User: The target is Immunity protein 51 of a polymorphic toxin system, from Actinomycetes.

Target sequence: MTIHLHDFDGEHSLTLDAGGLAADAAVVAAGHEPNGYFWEGLVRFAWPDIAEQVDFDSEAGMFCAIGSSSDLARLRMAVEAVITSPEAVRDIIARAEASGFEFDD

Starting minibinder: QPRPKRPNTFAPLKFKSDEEVEEMIREVEDVLRKLKAIINSPTASPTDKLLARIMFRDVRRLYGYLYIVQNRREEAKRLQ

The predicted pose of the binder on its target:
């Protein structure tokens, strides 16, 4: 399982194992590194409303967001959709670069 | 405000045995409980609570990575 939802005494977090994802090849082909910072940037660009509601705490090997269980459920759905779809990732990267968005990878 | 990028600071965990990782998970859970108790304490100082929140965040990342290591090992066993 590549996405984990954690609840530790009411502290909710979502973690993603960065690396080995179906979409990684599309990320690399676009000139980026598919690390936790890249996925933070992708979420900030594609779902700014969700990104505003969570607190990111990633590292190179792990995307991490902290927030309410309902916000993290929405985030999980968004992240699941992109990590399983190279086409979605290619489209989002292209739009982000065209708008001048800078990924933090 | 610049955010320092973190390399994969938990990469050395892949050299721990399965039993060591399981033990680390239990130890980390205990540390998180103790830090949460400080954060919620009616008598802890504001400085102690701040430090506990900072430590809680760092330890929570280790907790998440320990589960990543476990999952990668389960996948590796399936593939041999």
């Amino acid at each position: 399982m590549t996405i984990h939802l954690h609840d530790f005494d009411g502290e909710h977090s979502l973690t993603l194992d960065a690396g080995g994802l179906a979409a990684d090849a599309a990320v690399v082909a676009a000139g980026h590194e598919p690390n936790g910072y890249f996925w933070e940037g992708l979420v900030r660009f594609a779902w700014p409303d969700i990104a505003e509601q969570v607190d990111f705490d990633s590292e190179a090997g792990m995307f991490c967001a902290i927030g309410s269980s309902s916000d993290l459920a929405r985030l999980r759905m968004a992240v699941e959709a992109v990590i399983t779809s190279p086409e979605a990732v290619r489209d989002i990267i292209a739009r982000a670069e065209a708008s001048g968005f800078e990924f933090d990878d | 405000q610049p955010r320092p990028k973190r390399p994969n600071t938990f990469a050395p965990l892949k050299f721990k045995s399965d039993e060591e990782v399981e033990e680390m998970i239990r130890e980390v859970e205990d540390v998180l409980r103790k830090l949460k108790a400080i954060i919620n304490s009616p008598t802890a100082s504001p400085t102690d609570k701040l430090l506990a929140r900072i430590m809680f965040r760092d330890v929570r990342r280790l907790y998440g990575y320990l589960y990543i290591v476990q999952n990668r090992r389960e996948e590796a066993k399936r593939l041999q």

All structures and changes in binding discussed here are computed predictions, not measurements.

Binder loop residue Phe10 rests against target Glu59, and Arg72 in binder helix 2 forms a salt bridge with target Asp17. Would the variant with p.Phe10Lys and p.Arg72Val be preferred over the starting design?

Reply: No, the starting design is predicted to bind better and stays. The variant has no reliable pose. Losing an aromatic contact or a charge pair could each hurt, but their effects cannot be separated here.

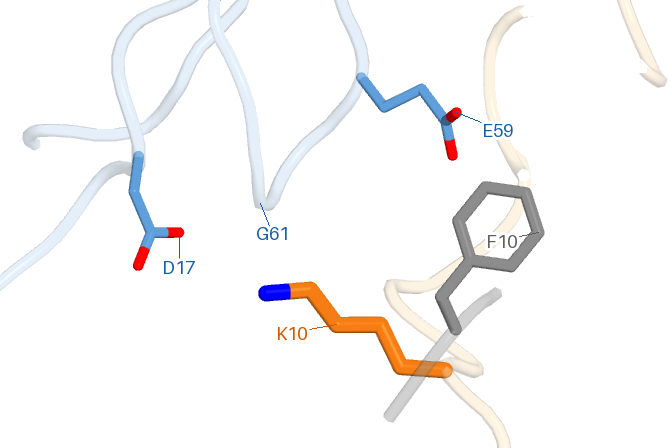
The p.Phe10Lys mutation with target Asp17, Glu59 and Gly61, showing the old side chain in gray, the new one in orange and target residues in blue. Only one of the repeated predictions is pictured each time, with dashes for its possible hydrogen bonds; some don't hold up in repeat predictions, and the text doesn't count them.

User: Ile68 in binder helix 2 lies against target Asp17 and Met62. I'm deciding whether to order p.Ile68Val. Does it bind better or worse?

Reply: Worse; predicted binding drops, so Ile68 stays. The new contacts are uncertain, but valine is one carbon smaller and may fall short of the surface that isoleucine covers.

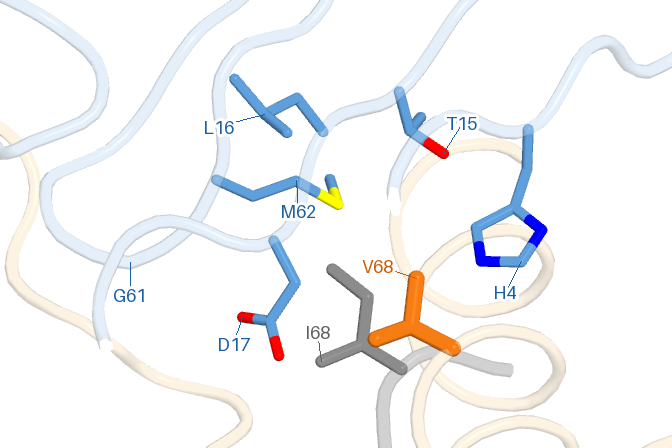
The p.Ile68Val mutation amid target residues including Thr15, Asp17 and Met62.

User: Glu29 in binder helix 1 packs against target Phe8, which Tyr63 in binder helix 2 only grazes. Would p.Glu29Phe with p.Tyr63Arg disrupt binding?

Reply: Yes, binding is predicted to suffer, and neither is kept. No dependable pose emerges. Both mutations alter the surroundings of target Phe8, which may tolerate the new bulk or the new charge poorly.

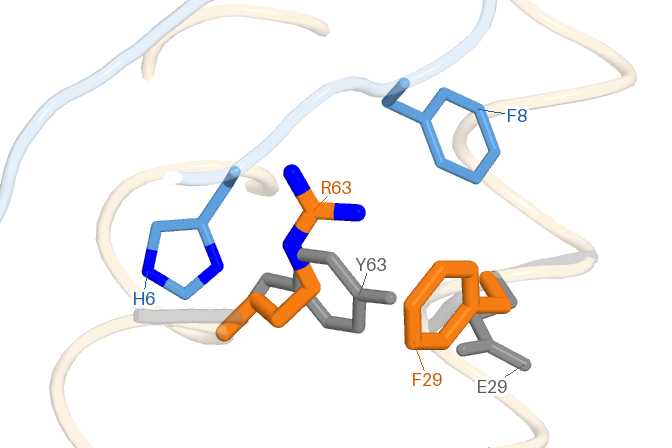
The p.Glu29Phe and p.Tyr63Arg variant laid onto the earlier design's pose, with target His6 and Phe8.

User: Binder loop residue Arg6 pairs with target Asp57, touches Glu59, and makes backbone-mediated hydrogen bonds with Tyr37, Ser58 and Ala60. Arg61 in binder helix 2 also pairs with target Asp57 and lies against Met62. Is p.Arg6Phe with p.Arg61Tyr worse at binding than the best design so far?

Reply: Yes, it is predicted to be worse, and both arginines stay. Its placement is unresolved, but neutral aromatic rings cannot replace salt bridges to target Asp57, a likely cost.

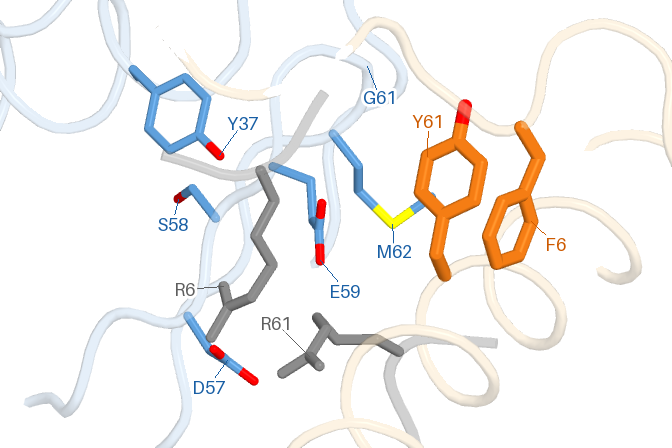
The p.Arg6Phe and p.Arg61Tyr mutations with target residues including Tyr37, Asp57, Glu59 and Met62.

User: Arg60 in binder helix 2 forms a salt bridge with target Glu11 and touches Ile66. How does binding shift, if at all, with p.Arg60Met?

Reply: Predicted binding hardly shifts, so the starting design stays. Methionine gives up those contacts and settles against target Phe8, while binder Arg3 no longer sits near the like charge of target Arg44. New nonpolar packing may roughly repay the lost salt bridge.

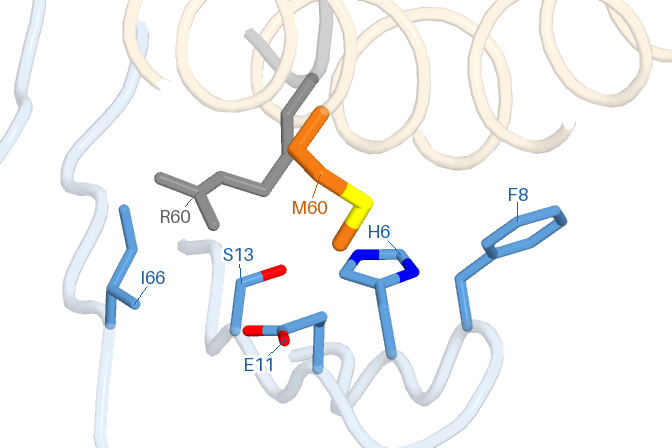
The p.Arg60Met mutation with target residues including Phe8, Glu11 and Ile66.

User: Leu32 in binder helix 1 touches target Phe8, while binder Arg6 holds target Tyr37 and the stretch from Asp57 to Ala60. Would p.Arg6Ser with p.Leu32Val be preferred for engaging the target?

Reply: No, the best design so far is expected to bind better and remains in place. The variant cannot be positioned with confidence. Both side chains become shorter, so either might fail to reach its partners.

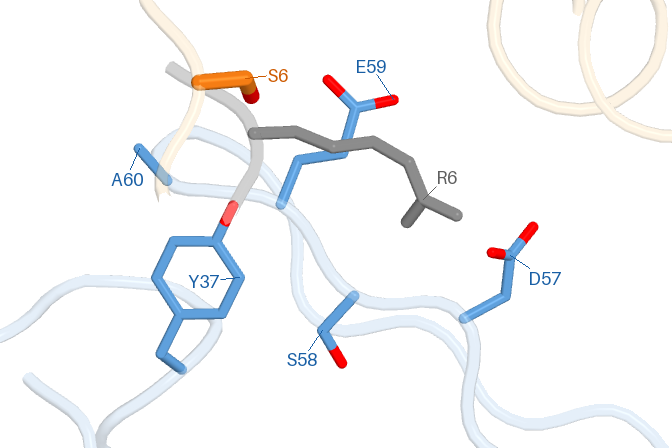
The p.Arg6Ser mutation with target Tyr37 and Asp57 through Ala60.

User: Binder Arg61 and Arg72 form salt bridges with target Asp57 and Asp17, respectively. If I order p.Arg61Ala with p.Arg72Tyr, should I expect better or worse binding?

Reply: Worse; computed binding falls, and the pair is dropped. There is no trustworthy pose, though removing two positive charges plausibly weakens attraction to this acidic surface.

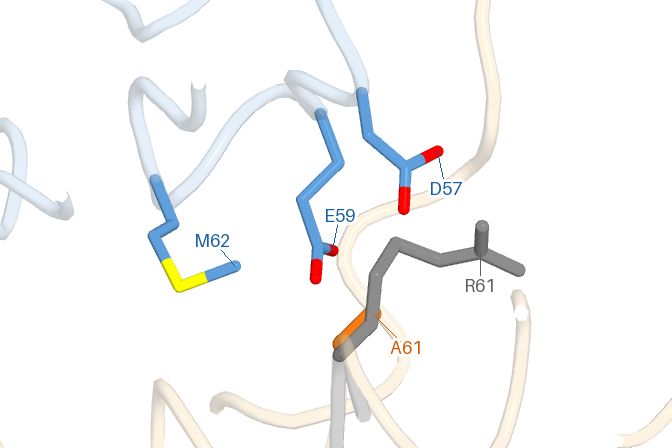
The p.Arg61Ala mutation with target Asp57, Glu59 and Met62.

User: Binder loop residue Arg3 touches target Tyr37 and pairs with Glu40, close to Arg44. Binder Arg61 meets target Asp57 and Met62. Would p.Arg3Asn with p.Arg61Met disrupt binding?

Reply: Yes, modelled binding weakens, so neither carries forward. The geometry is uncertain. Methionine preserves much of arginine's length, but both replacements lack the charge for a salt bridge, which may explain the decline.

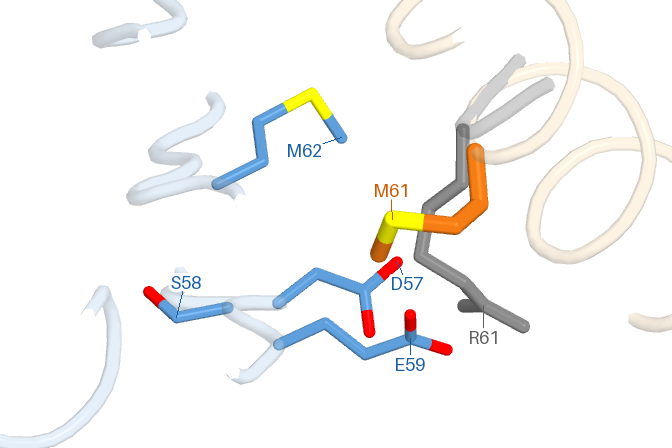
The p.Arg61Met mutation with target Asp57, Ser58, Glu59 and Met62.

User: Phe56 in binder helix 2 sits against target Phe8 and Glu11. Is p.Phe56Tyr worse at binding than the best design so far?

Reply: Yes, the prediction is worse, and Phe56 stays. Without a reliable pose the reason is tentative, but tyrosine adds only a hydroxyl, which may lack room or a hydrogen-bond partner here.

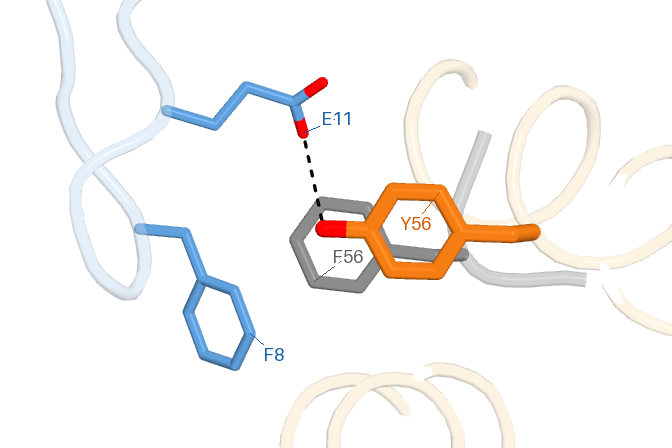
The p.Phe56Tyr mutation with target Phe8 and Glu11.

User: Asn71 in binder helix 2 touches target Met1 and hydrogen-bonds to its backbone. Can you tell me whether binding shifts with p.Asn71Trp?

Reply: It shows no clear predicted shift, so Asn71 stays. The variant has no settled pose, leaving no contacts to explain why so large a replacement makes so little difference.

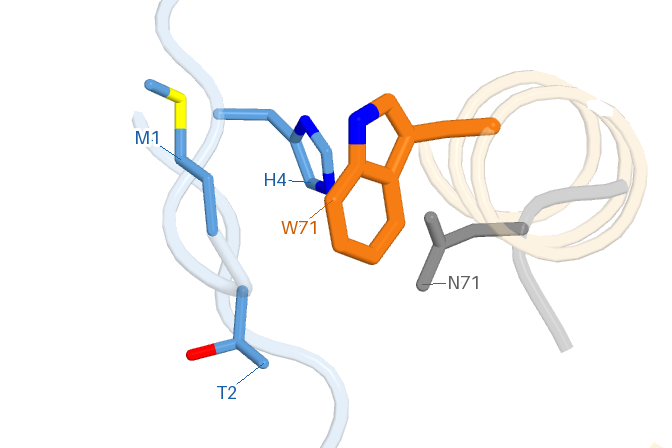
The p.Asn71Trp mutation with target Met1, Thr2 and His4.

User: Binder Tyr63 makes only glancing contact with target Phe8. Would p.Tyr63Trp be preferred over the best design so far?

Reply: Yes, it is predicted to bind better and becomes the best design so far. Trp63 packs against target His6 and Phe8, and binder Lys5 gains a hydrogen bond to the backbone of target Asp105. The larger indole ring probably reaches across a strand surface that tyrosine leaves mostly uncovered.

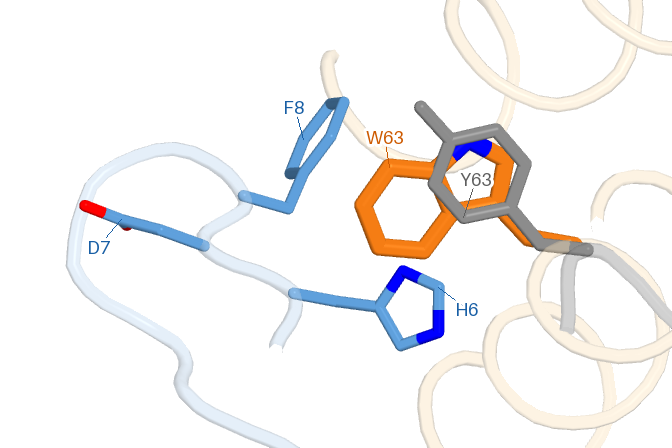
The p.Tyr63Trp mutation with target His6, Asp7 and Phe8.

User: In that design, binder loop residue Lys5 touches target Tyr37 and Asp105, bonding to the latter's backbone, and binder Arg60 still meets target Glu11 and Ile66. I'm considering ordering p.Lys5Ala with p.Arg60Thr. Is binding better or worse?

Reply: Far worse; predicted binding drops sharply, and neither is kept. No convincing pose is found. Both replacements are short, and threonine may lack the compensating reach of methionine at position 60, but the loss cannot be assigned to either mutation alone.

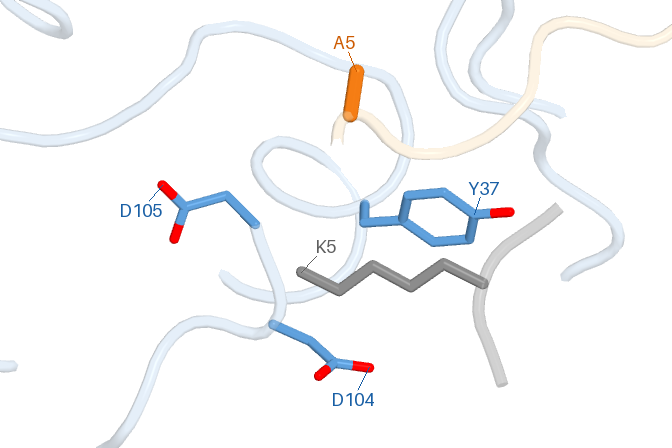
The p.Lys5Ala mutation, with the variant laid onto the earlier design's pose, beside target Tyr37, Asp104 and Asp105.

User: Tyr67 in binder helix 2 rests on target His6. Would p.Tyr67Phe disrupt binding?

Reply: No, it enhances predicted binding and is carried forward with Trp63. Phe67 still rests on target His6, and binder Asn71 regains packing against target Met1. The ring seems to be what matters, and removing the hydroxyl may make it easier to bury.

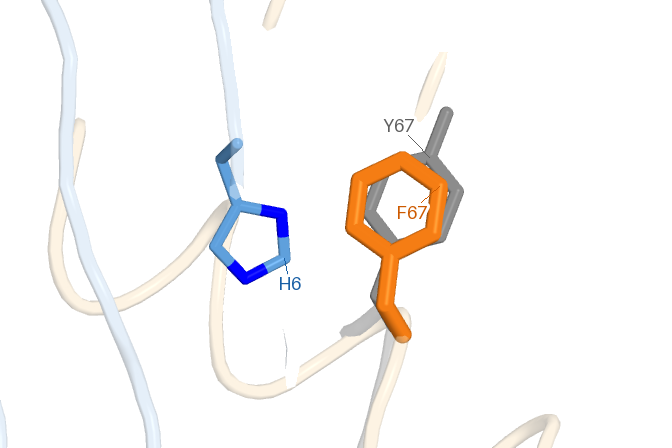
The p.Tyr67Phe mutation with target His6.

User: Binder Arg60 pairs with target Glu11 and touches Ile66, whereas Glu75 in binder helix 2 has no consistent target contact. Is p.Arg60Phe with p.Glu75Ile worse than the best design so far?

Reply: Yes, it is computed to bind worse and is set aside. Phe60 lies across target Phe8, Glu11, His12 and Ser13, without the salt bridge or the Ile66 contact, and Ile75 makes no lasting contact. Binder Arg57 switches its salt bridge from target Asp57 to Asp55, binder Arg6 gains contacts with target Asp57, and binder Asn71 loses its packing on target Met1. These mixed changes do not show which mutation is responsible.

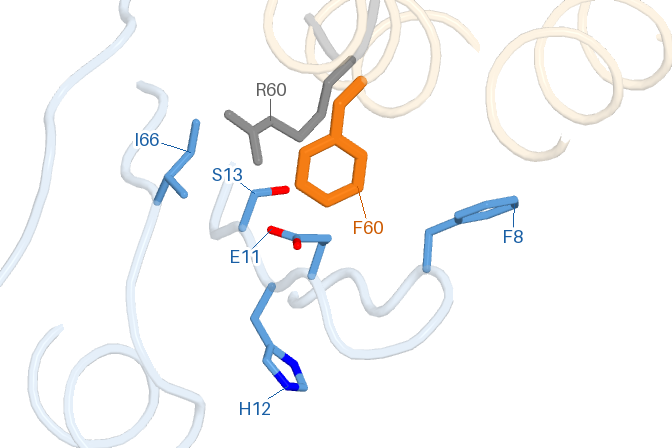
The p.Arg60Phe mutation with target Phe8, Glu11, His12, Ser13 and Ile66.

User: Lys36 in binder helix 1 now forms salt bridges with target Asp9 and Glu11 and bonds to the Asp9 backbone. Binder Arg61 pairs with target Asp57 and Glu59 and touches Met62. How does binding shift, if at all, with p.Lys36Phe and p.Arg61Asn?

Reply: It shifts steeply downward in the prediction, so both old residues stay. The variant has no dependable placement. Removing positive partners from two acidic patches at once is a likely cause.

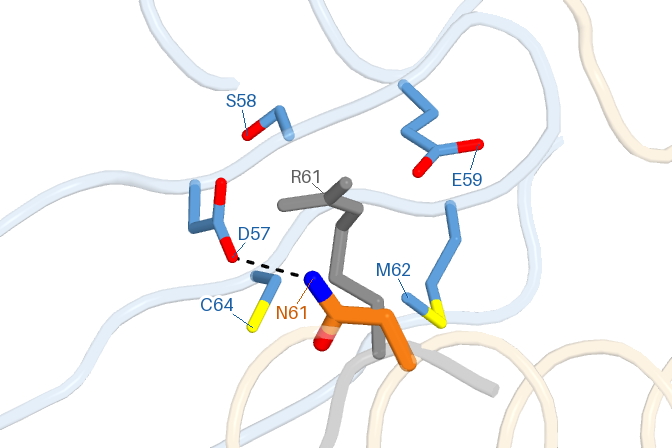
The p.Arg61Asn mutation with target residues including Asp57, Glu59 and Met62.

User: Met24 in binder helix 1 has no regular contact with the target, while binder Arg60 meets target Glu11 and Ile66. Would p.Met24Phe with p.Arg60Phe be preferred over the best design so far?

Reply: Yes, it is predicted to bind far better, and both mutations are kept. Phe60 covers target Phe8, Glu11, His12 and Ser13, this time reaching Ile66 too. The binder loop also rearranges: Arg3 leaves target Tyr37, Glu40 and Arg44 to pair with target Asp105, while binder Lys5 and Arg6 pack against target Glu33 and Tyr37, respectively.

The flat ring may suit this strand surface, and Phe24, still without steady target contact, might support the binder's fold. Since Phe60 also appears in a variant predicted to be worse, the credit belongs to the pair.

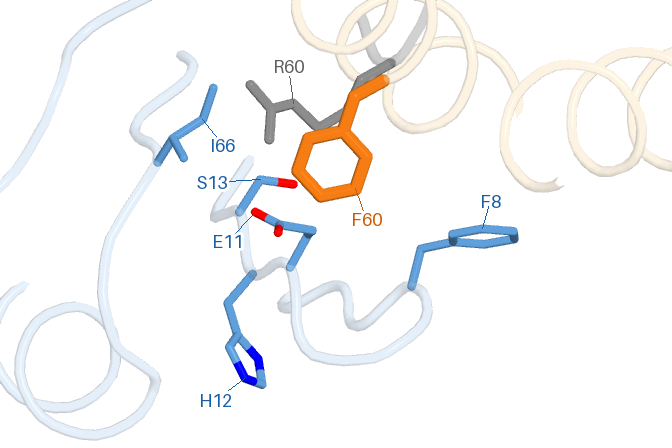
The p.Arg60Phe mutation alongside target Phe8, Glu11 through Ser13, and Ile66.

User: Glu20 in binder helix 1 has no persistent target contact. I'm weighing an order for p.Glu20Asp. Does it bind better or worse?

Reply: Neither; predicted binding is about the same, and Glu20 stays. Aspartate makes no steady contact either, and keeping the same charge away from the interface probably changes little.

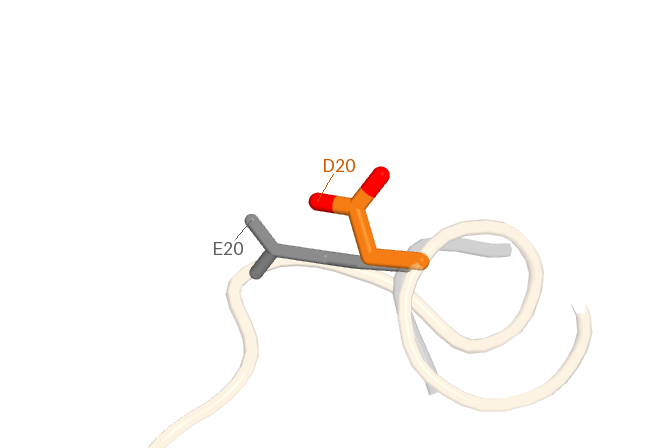
The p.Glu20Asp mutation, with no target residue near enough to be drawn.

User: Binder Lys5 now leans on target Glu33. Would p.Lys5His disrupt binding?

Reply: No, predicted binding looks undisturbed, though with no clear gain Lys5 stays. His5 touches target Tyr37, Asp104 and Asp105 and hydrogen-bonds to Asp104. Binder Arg3 returns from target Asp105 to Glu40, near Arg44, and binder Arg6 trades its bond to target Asp104 and its packing on Tyr37 for a hydrogen bond to Tyr37. The loop may have several arrangements of similar worth.

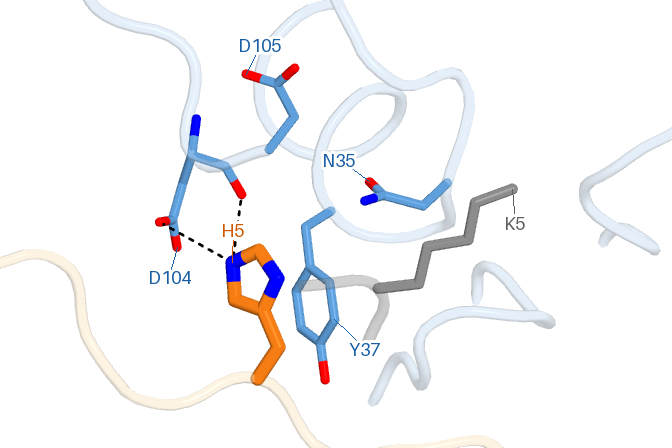
The p.Lys5His mutation, with the old binder laid onto the new pose, beside target Asn35, Tyr37, Asp104 and Asp105.

User: Which design is best overall, and what does this target want from a binder?

Reply: The best design carries p.Met24Phe, p.Arg60Phe, p.Tyr63Trp and p.Tyr67Phe. It is predicted to bind far better than the start, with a confidently modelled interface.

Its sequence is: QPRPKRPNTFAPLKFKSDEEVEEFIREVEDVLRKLKAIINSPTASPTDKLLARIMFRDVFRLWGYLFIVQNRREEAKRLQ

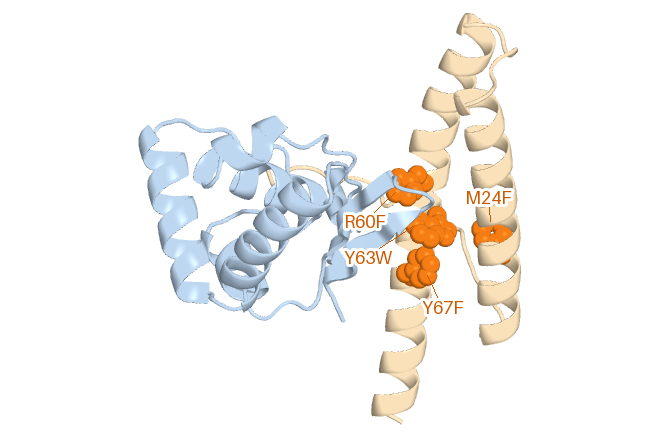
The whole final complex, with the target in pale blue, the binder in pale orange and side chains that differ from the start as orange spheres.

The predictions favor aromatic side chains over the target strands around His6, Phe8 and Ile66. Single mutations support binder Trp63, Phe67 and Phe56, each over tyrosine, and Ile68 over valine beside target Met62. Binder Phe60 is favored together with Phe24, but not with Ile75. Binder Glu29, Leu32 and Arg33 complete the packing around target Phe8.

Around those rings, the predictions favor long, positive side chains facing the target's acids: binder Lys36 with target Asp9 and Glu11, binder Arg61 with target Asp57 and Glu59, and binder Arg72 with target Asp17. Binder Arg3 and Arg6 add salt bridges to the target's acidic tail. The evidence for all of these comes from paired mutations, so their individual worth is uncertain, and binder Arg57, which pairs with target Asp55, is untested.

The single replacements at binder positions 5, 20 and 71 make little predicted difference. The predictions argue against stripping the surrounding positive charges, shortening side chains that pack on the target, and placing tyrosine at binder positions 56, 63 or 67.